# Changing a minibinder against a Pseudoalteromonadaceae orphan protein

The starting design is a helical minibinder of 94 residues, lying against the strands and neighbouring loops of an orphan protein from Pseudoalteromonadaceae. All structures and effects on binding here are computed, with an interface score standing in for experiment.

Target sequence: MSDIQFLNVDLEIESKQDIAQLVSDLGKSAMVLHYDKDETRQLARIEANIDVTSPDSAINHLCELIESCSRNALKQWLTCTKRTFDIGFQSGRNPKCFNQALHADTLLRISAIGAGIEITLYPVE

Starting binder: MSEEKFEEFLEKLKNADIEERVKLINEFLSEVKKEAGPKLAKVLEFAQKFLKNVKSKKALEKFLLRLYKDVAKGPYEGGDEMLRMISRMLKVIQ

Backbone model:
Amino acid sequence: MSDIQFLNVDLEIESKQDIAQLVSDLGKSAMVLHYDKDETRQLARIEANIDVTSPDSAINHLCELIESCSRNALKQWLTCTKRTFDIGFQSGRNPKCFNQALHADTLLRISAIGAGIEITLYPVE
Amino acid sequence: MSEEKFEEFLEKLKNADIEERVKLINEFLSEVKKEAGPKLAKVLEFAQKFLKNVKSKKALEKFLLRLYKDVAKGPYEGGDEMLRMISRMLKVIQ
């Protein structure tokens, strides 16, 4: 019925402290899909502002934006309790085998900025 | 948007070529933004930036699937109805 395919990568960040400068810096070159604040935390979801074709390329692009943030934004990044690249796929039955790889250098880059990985499957009917 | 109006949109979408489908979907998203809360409206606005570059059936399917994902990640007020409308558009173009 539906085919398996890579959709996009969302950078998900959360902090008990203010992250407005971090979100502002990232928003200059990325799409801020969600930025929510309450008494206990701030959270944001950011996507690349370019057409990405693989998780590897999307993550490298977002890493570059994070690495080039202002000093104050990087201080806010360091306060985050969640720093995650969420890789989104449409689930499906075809192809019978589906692969998406992260290059070894990409894994090192993710680790260097203190981020993790999530995978989300969307059974879009 | 009323169900009757949405069904008329889907009928036009079914019978359109790719260039007209892009135009129809762009107009549809603009109409939905008028009724959407500010957070959902921003998501739809970001999506519209990529819509102009869509030139094929496969690219349009991927566009709608990416929009589905962005809305599903919410929560957004009105998000569930938006997901249902996106799913119905996908069924028409697939």

Target residues are always labelled as such; all others belong to the binder. On helix 4, Lys69 forms salt bridges with target Asp10 and Glu47, and Lys73 with target Glu12 and Asp86. Leu65 and Tyr68 rest against target Val124. From helix 3, Phe46 covers target Met31 and Leu33, while Tyr76, in a loop, hydrogen bonds to target Arg45 and the backbone of target Leu33.

## Step 1

The changes are Lys39 to Arg and Lys42 to Ile, on helix 3. Lys39 forms a salt bridge with target Asp36, and Lys42 grazes target Val32.

The modelled interaction gets stronger, making this the current lead. Arg39 lies against target His34 and hydrogen bonds to it, Ile42 brushes target Val32 and Leu33, and Tyr76 loses its backbone bond. Arginine's reach or isoleucine's fit with nonpolar neighbours could explain the gain.

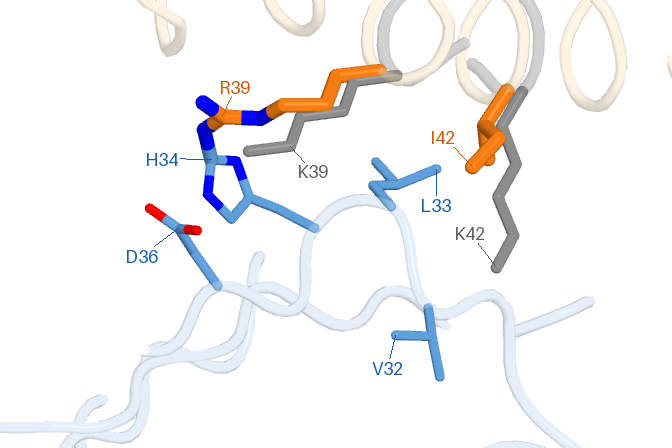
Lys39 to Arg and Lys42 to Ile near target Val32, Leu33, His34 and Asp36, with old side chains gray, new ones orange and target residues blue. Each close-up shows one of several predicted models, with close polar atoms joined by dashes; the description keeps to bonds found in a majority of the models.

## Step 2

This step combines Leu65 to Ile with Lys73 to Val. Leu65 touches target Gln90 and Val124, while Lys73 pairs with target Glu12 and Asp86.

The variant is far inferior by the score and is dropped. It cannot be placed reliably on the target. Valine cannot replace lysine's salt bridges, and both new residues are beta-branched, which may suit the helix poorly.

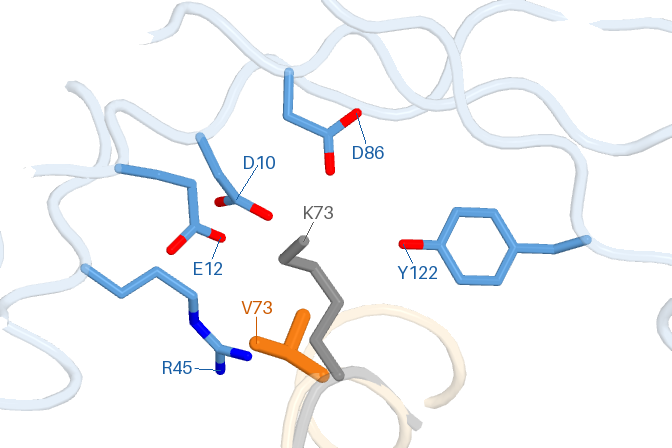
Lys73 to Val, overlaid on the earlier pose, with target Asp10, Glu12, Arg45, Asp86 and Tyr122.

## Step 3

Helix 4 takes Arg66 to Ile and Tyr68 to Trp. Arg66 pairs with target Asp51 and hydrogen bonds to the target backbone at Leu7 and Val52. Tyr68 touches target Val124.

The pair is predicted to strengthen binding and is carried forward. Ile66 sits against target Leu7 and Asn8, and Trp68 spans target Tyr122 and Val124. Lys62 takes over the bond to target Val52. Broader nonpolar contact probably outweighs the lost salt bridge, though neither change is tested alone.

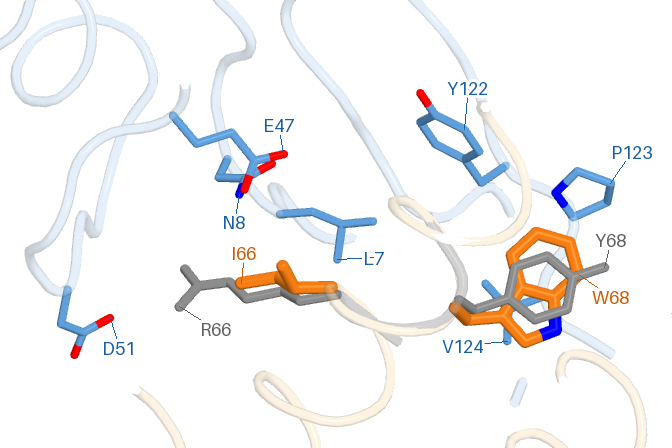
Arg66 to Ile and Tyr68 to Trp, with target Leu7, Asn8, Asp51, Tyr122 and Val124.

## Step 4

Next come Lys34 to Arg and Lys62 to His. Lys34, on helix 2, has no lasting target contact. Lys62 touches target Leu7 and bonds to the backbone of target Val52.

The modelled interaction gets much weaker, so the lead stands. Arg34 remains uninvolved, His62 bonds to the backbone of target Phe6 instead, and Arg39 loses its hydrogen bond to target His34. Histidine, shorter and mostly neutral, may be a poor substitute beside the target's loop.

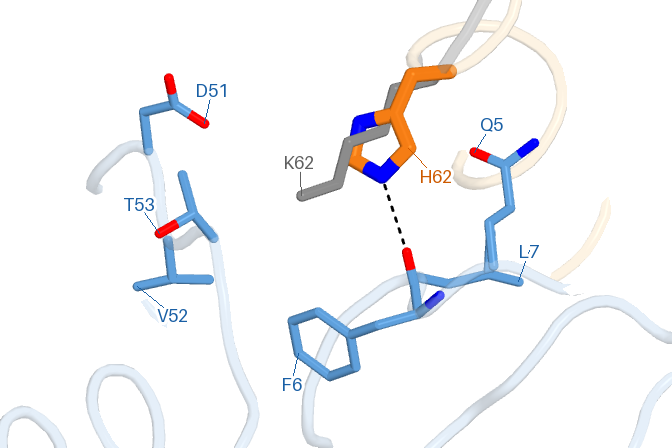
Lys62 to His beside target Phe6, Leu7, Asp51 and Val52.

## Step 5

This variant carries Phe50 to Asp and Lys69 to Glu. In the current lead, Phe50 touches target Ile50 and Asp51. Lys69 bridges target Asp10 and Glu47 and hydrogen bonds to target Asn8.

Predicted binding weakens greatly, and both changes are discarded. No dependable bound arrangement emerges. Each change points a negative charge toward acidic target residues, so repulsion and lost salt bridges are likely causes.

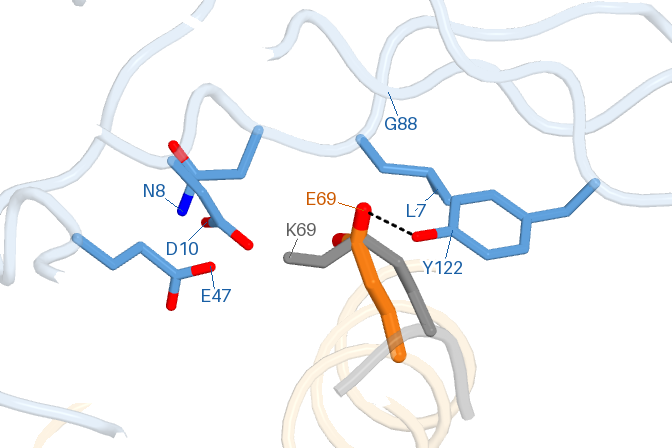
Lys69 to Glu among target Leu7, Asn8, Asp10, Glu47 and Tyr122.

## Step 6

Helix 3 takes Arg39 to Gln and Phe50 to His. Arg39 currently bonds to target His34 and pairs with target Asp36, while Phe50 meets target Ile50 and Asp51.

The score is essentially level, and the lead stays. Gln39 rests on target His34, and His50 on target Met31. These contacts may compensate, or the original ones may contribute little.

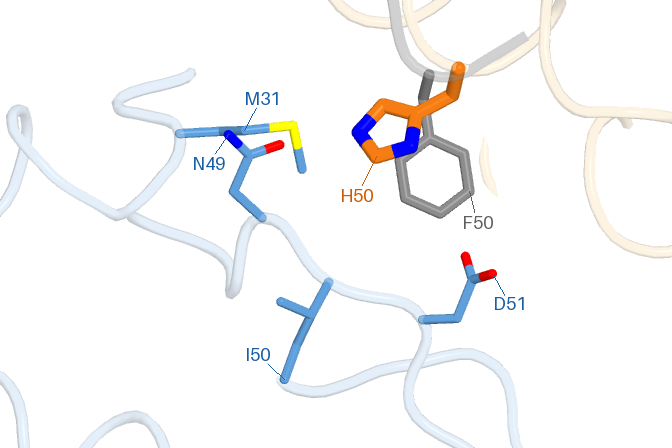
Phe50 to His near target Met31, Asn49, Ile50 and Asp51.

## Step 7

Phe46 to Met comes with Gln94 to Arg. Phe46 covers target Met31 and Leu33, whereas the terminal Gln94 has no regular partner.

Predicted binding is about unchanged, and neither change is kept. Met46 touches the same residues, and Arg94 hydrogen bonds to target Gln90. A flexible nonpolar side chain seems able to replace the ring in this setting.

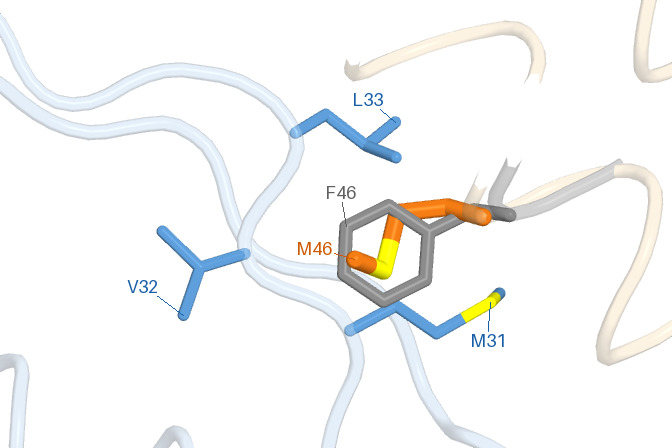
Phe46 to Met beside target Met31, Val32 and Leu33.

## Step 8

The changes are Leu65 to Phe and Lys73 to Gln. Leu65 touches target Leu7, Gln90 and Val124. Lys73 forms salt bridges with target Asp10, Glu12 and Asp86.

By the score this is far inferior, and it is set aside. Gln73 hydrogen bonds to target Arg45 and Tyr122 but offers the acids no charge. Neither Phe65 nor Trp68 reaches target Val124. Lost charge pairing and disturbed packing may both contribute.

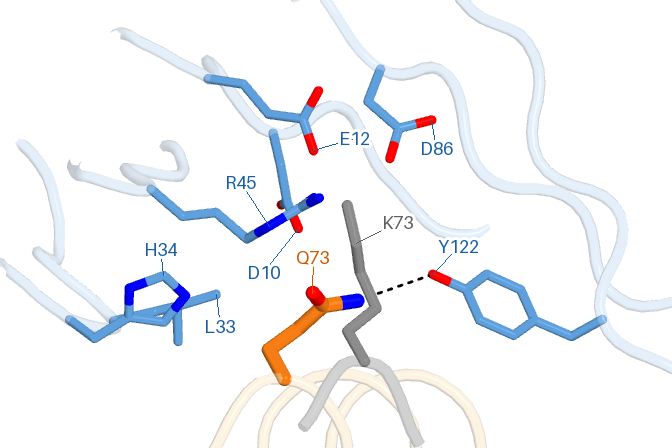
Lys73 to Gln with target Asp10, Glu12, Arg45, Asp86 and Tyr122.

## Step 9

This step tries Arg39 to Thr and Ile66 to Asn. Arg39 engages target His34 and Asp36, and Ile66 lies against target Leu7 and Asn8.

The modelled interaction gets much weaker, leaving the lead in place. Thr39 loses steady contact, Asn66 only skims the surface, and Lys69 gives up its bond to target Asn8. Threonine is probably too short, and asparagine may be too polar for target Leu7.

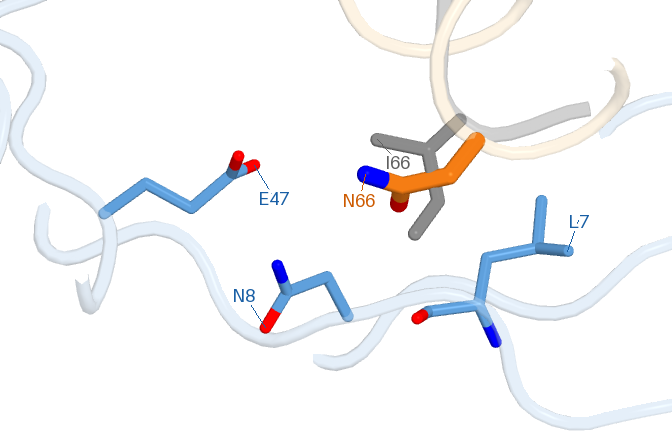
Ile66 to Asn near target Leu7, Asn8 and Glu47.

## Step 10

Lys62 to Glu is paired with Trp68 to Ala. Lys62 contacts target Leu7 and the backbone of target Val52. Trp68 covers target Tyr122 and Val124.

The pair is predicted to weaken binding sharply and is dropped. The binder's placement is too uncertain to read contacts. Plausibly, Glu62 is repelled by nearby target Asp51, while alanine removes a broad packing surface.

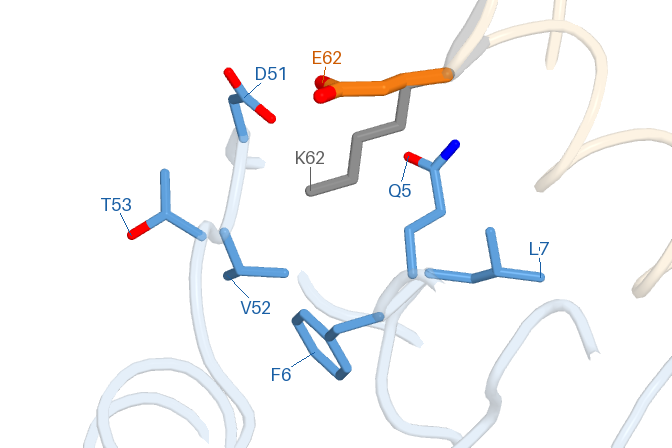
Lys62 to Glu, overlaid on the earlier pose, near target Leu7, Asp51 and Val52.

## Step 11

On helix 3, the changes are Phe50 to Arg and Asn53 to Arg. Phe50 touches target Ile50 and Asp51, and Asn53 has no consistent contact.

This variant is superior by the score and becomes the current lead. Arg50 forms a salt bridge with target Glu47, and Arg53 lies along target Asp51 and pairs with it. Matching this acidic patch with positive charge probably helps, though each arginine's share is unknown.

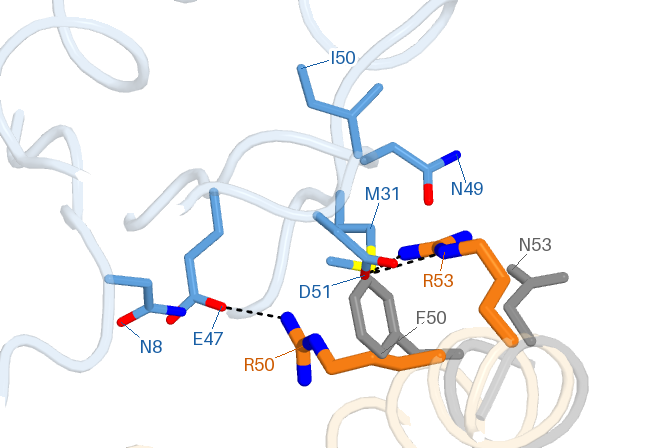
Phe50 to Arg and Asn53 to Arg, with target Met31, Glu47, Ile50 and Asp51.

## Step 12

Lys34 to Arg returns, alongside Arg84 to Lys on helix 5. Neither original residue holds a target contact.

The modelled interaction stays about the same, and so the lead is retained. Both replacements keep their charge and remain outside the interface. This suggests that His62 is the main source of the loss in step 4.

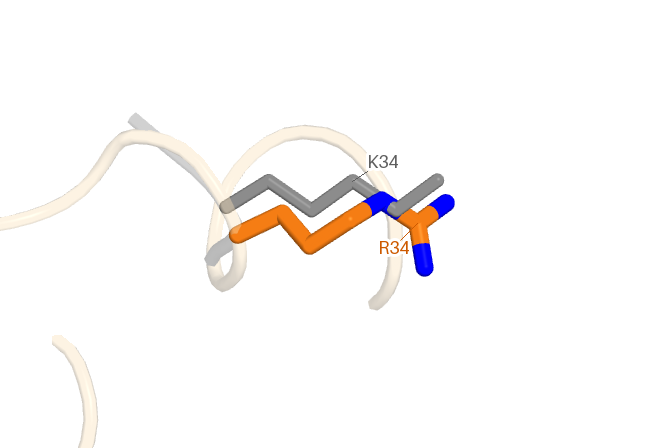
Lys34 to Arg, with no target residue close enough to draw.

## Step 13

This step makes Ile66 to Leu and Tyr76 to Asp. Ile66 touches target Leu7 and Asn8, and Tyr76 hydrogen bonds to target Arg45.

Predicted binding weakens, and the changes are not kept. Leu66 preserves isoleucine's contacts, but Asp76 fails to engage the target. Lys62 also switches its backbone bond from target Val52 to target Phe6. Aspartate may be too short to reach target Arg45 despite its complementary charge.

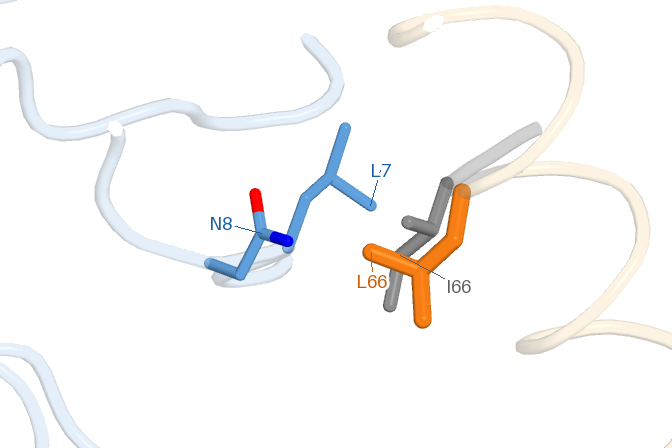
Ile66 to Leu beside target Leu7 and Asn8.

## Step 14

Phe46 to Met now accompanies Leu90 to Phe. Phe46 covers target Met31 and Leu33, while Leu90, on helix 5, grazes target Val124.

The result is far inferior by the score and is discarded. The binder shifts, bringing Met46 against target Leu33, His34 and Arg45. Arg39 loses its salt bridge and Lys62 its bond to target Val52. Since Met46 is tolerated in step 7, suspicion falls on the bulkier Phe90 or the combination, although Phe90 has no stable target contact.

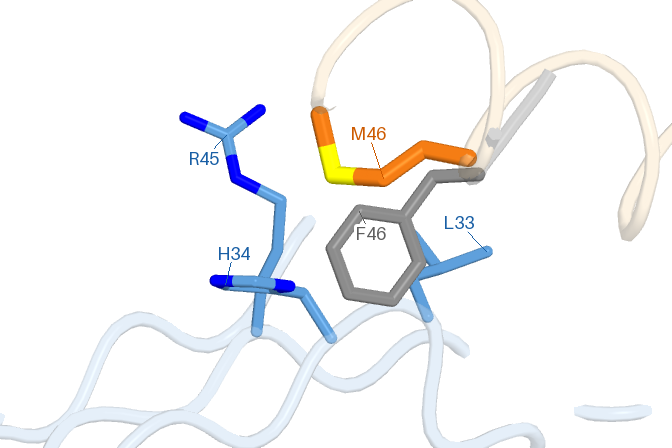
Phe46 to Met, with the old binder overlaid on the new pose, near target Leu33, His34 and Arg45.

## Step 15

Helix 4 takes Lys62 to Ile and Leu65 to Ser. Lys62 bonds to the backbone of target Val52, and Leu65 nestles among target Gln5, Leu7, Gln90 and Val124.

The modelled interaction gets much weaker, and the lead holds. Ile62 touches target Gln5, and Ser65 hydrogen bonds to target Gln90. Trp68 loses target Tyr122 and Val124, suggesting that these changes also loosen neighbouring packing.

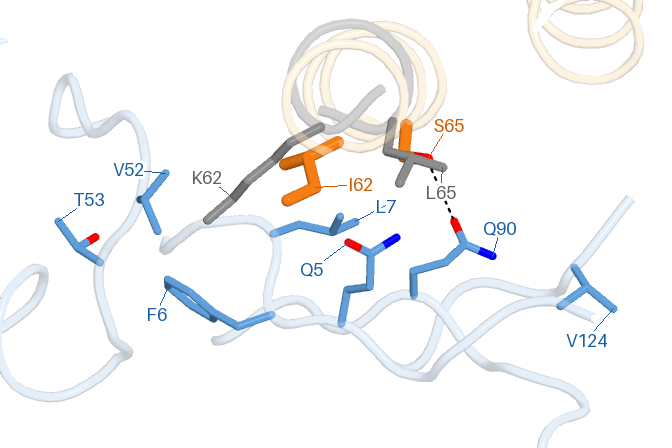
Leu65 to Ser and Lys62 to Ile, with target Gln5, Leu7, Val52, Gln90 and Val124.

## Step 16

The changes are Lys62 to Trp and Leu90 to Phe. Lys62 contacts target Leu7 and Val52, and Leu90 lightly brushes target Val124.

Together they are predicted to weaken binding and are dropped. Trp62 bonds to the target backbone at Phe6 and Leu7 and touches target Asp51, while Phe90 finds no steady partner. Leu65, Ile66 and Trp68 each lose some packing, so the added bulk may unseat helix 4.

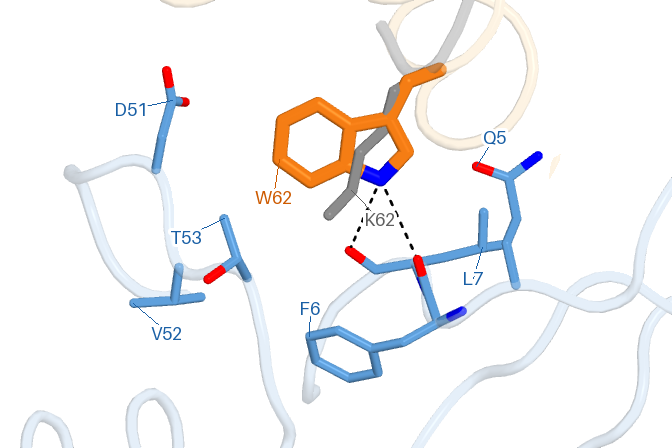
Lys62 to Trp near target Phe6, Leu7, Asp51 and Val52.

## What this target wants

The best design comes from step 11. It carries Lys39 to Arg, Lys42 to Ile, Phe50 to Arg, Asn53 to Arg, Arg66 to Ile and Tyr68 to Trp. It is far superior to the start by the score, and its interface is confidently predicted.

Final binder: MSEEKFEEFLEKLKNADIEERVKLINEFLSEVKKEAGPRLAIVLEFAQKRLKRVKSKKALEKFLLILWKDVAKGPYEGGDEMLRMISRMLKVIQ

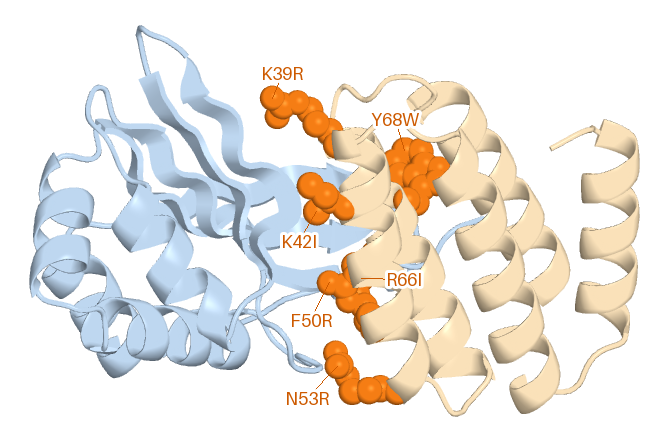
The final complex, with the target pale blue, the binder pale orange and side chains that differ from the start as orange spheres.

Because the changes come in pairs, preferences at single positions are inferences. The predictions favor long, positive side chains facing the target's acids: Lys69 and Lys73 at target Asp10, Glu12, Glu47 and Asp86, and Arg50 and Arg53 at target Glu47 and Asp51. Lys62, bonded to the backbone of target Val52, fares better than every variant replacing it.

They also favor a nonpolar ridge of Leu65, Ile66 and Trp68 across target Leu7, Tyr122 and Val124. Toward the edge, position 46 suits a nonpolar residue over target Met31 and Leu33, position 39 a side chain long enough to meet target His34, and position 76 a tyrosine reaching target Arg45.

The predictions disfavor acids at 50, 62 and 69, loss of charge at 73, small or polar residues along the ridge, and extra bulk at 65 or 90. New hydrogen bonds alone are a poor guide, since several variants gain them while surrounding packing and predicted binding decline.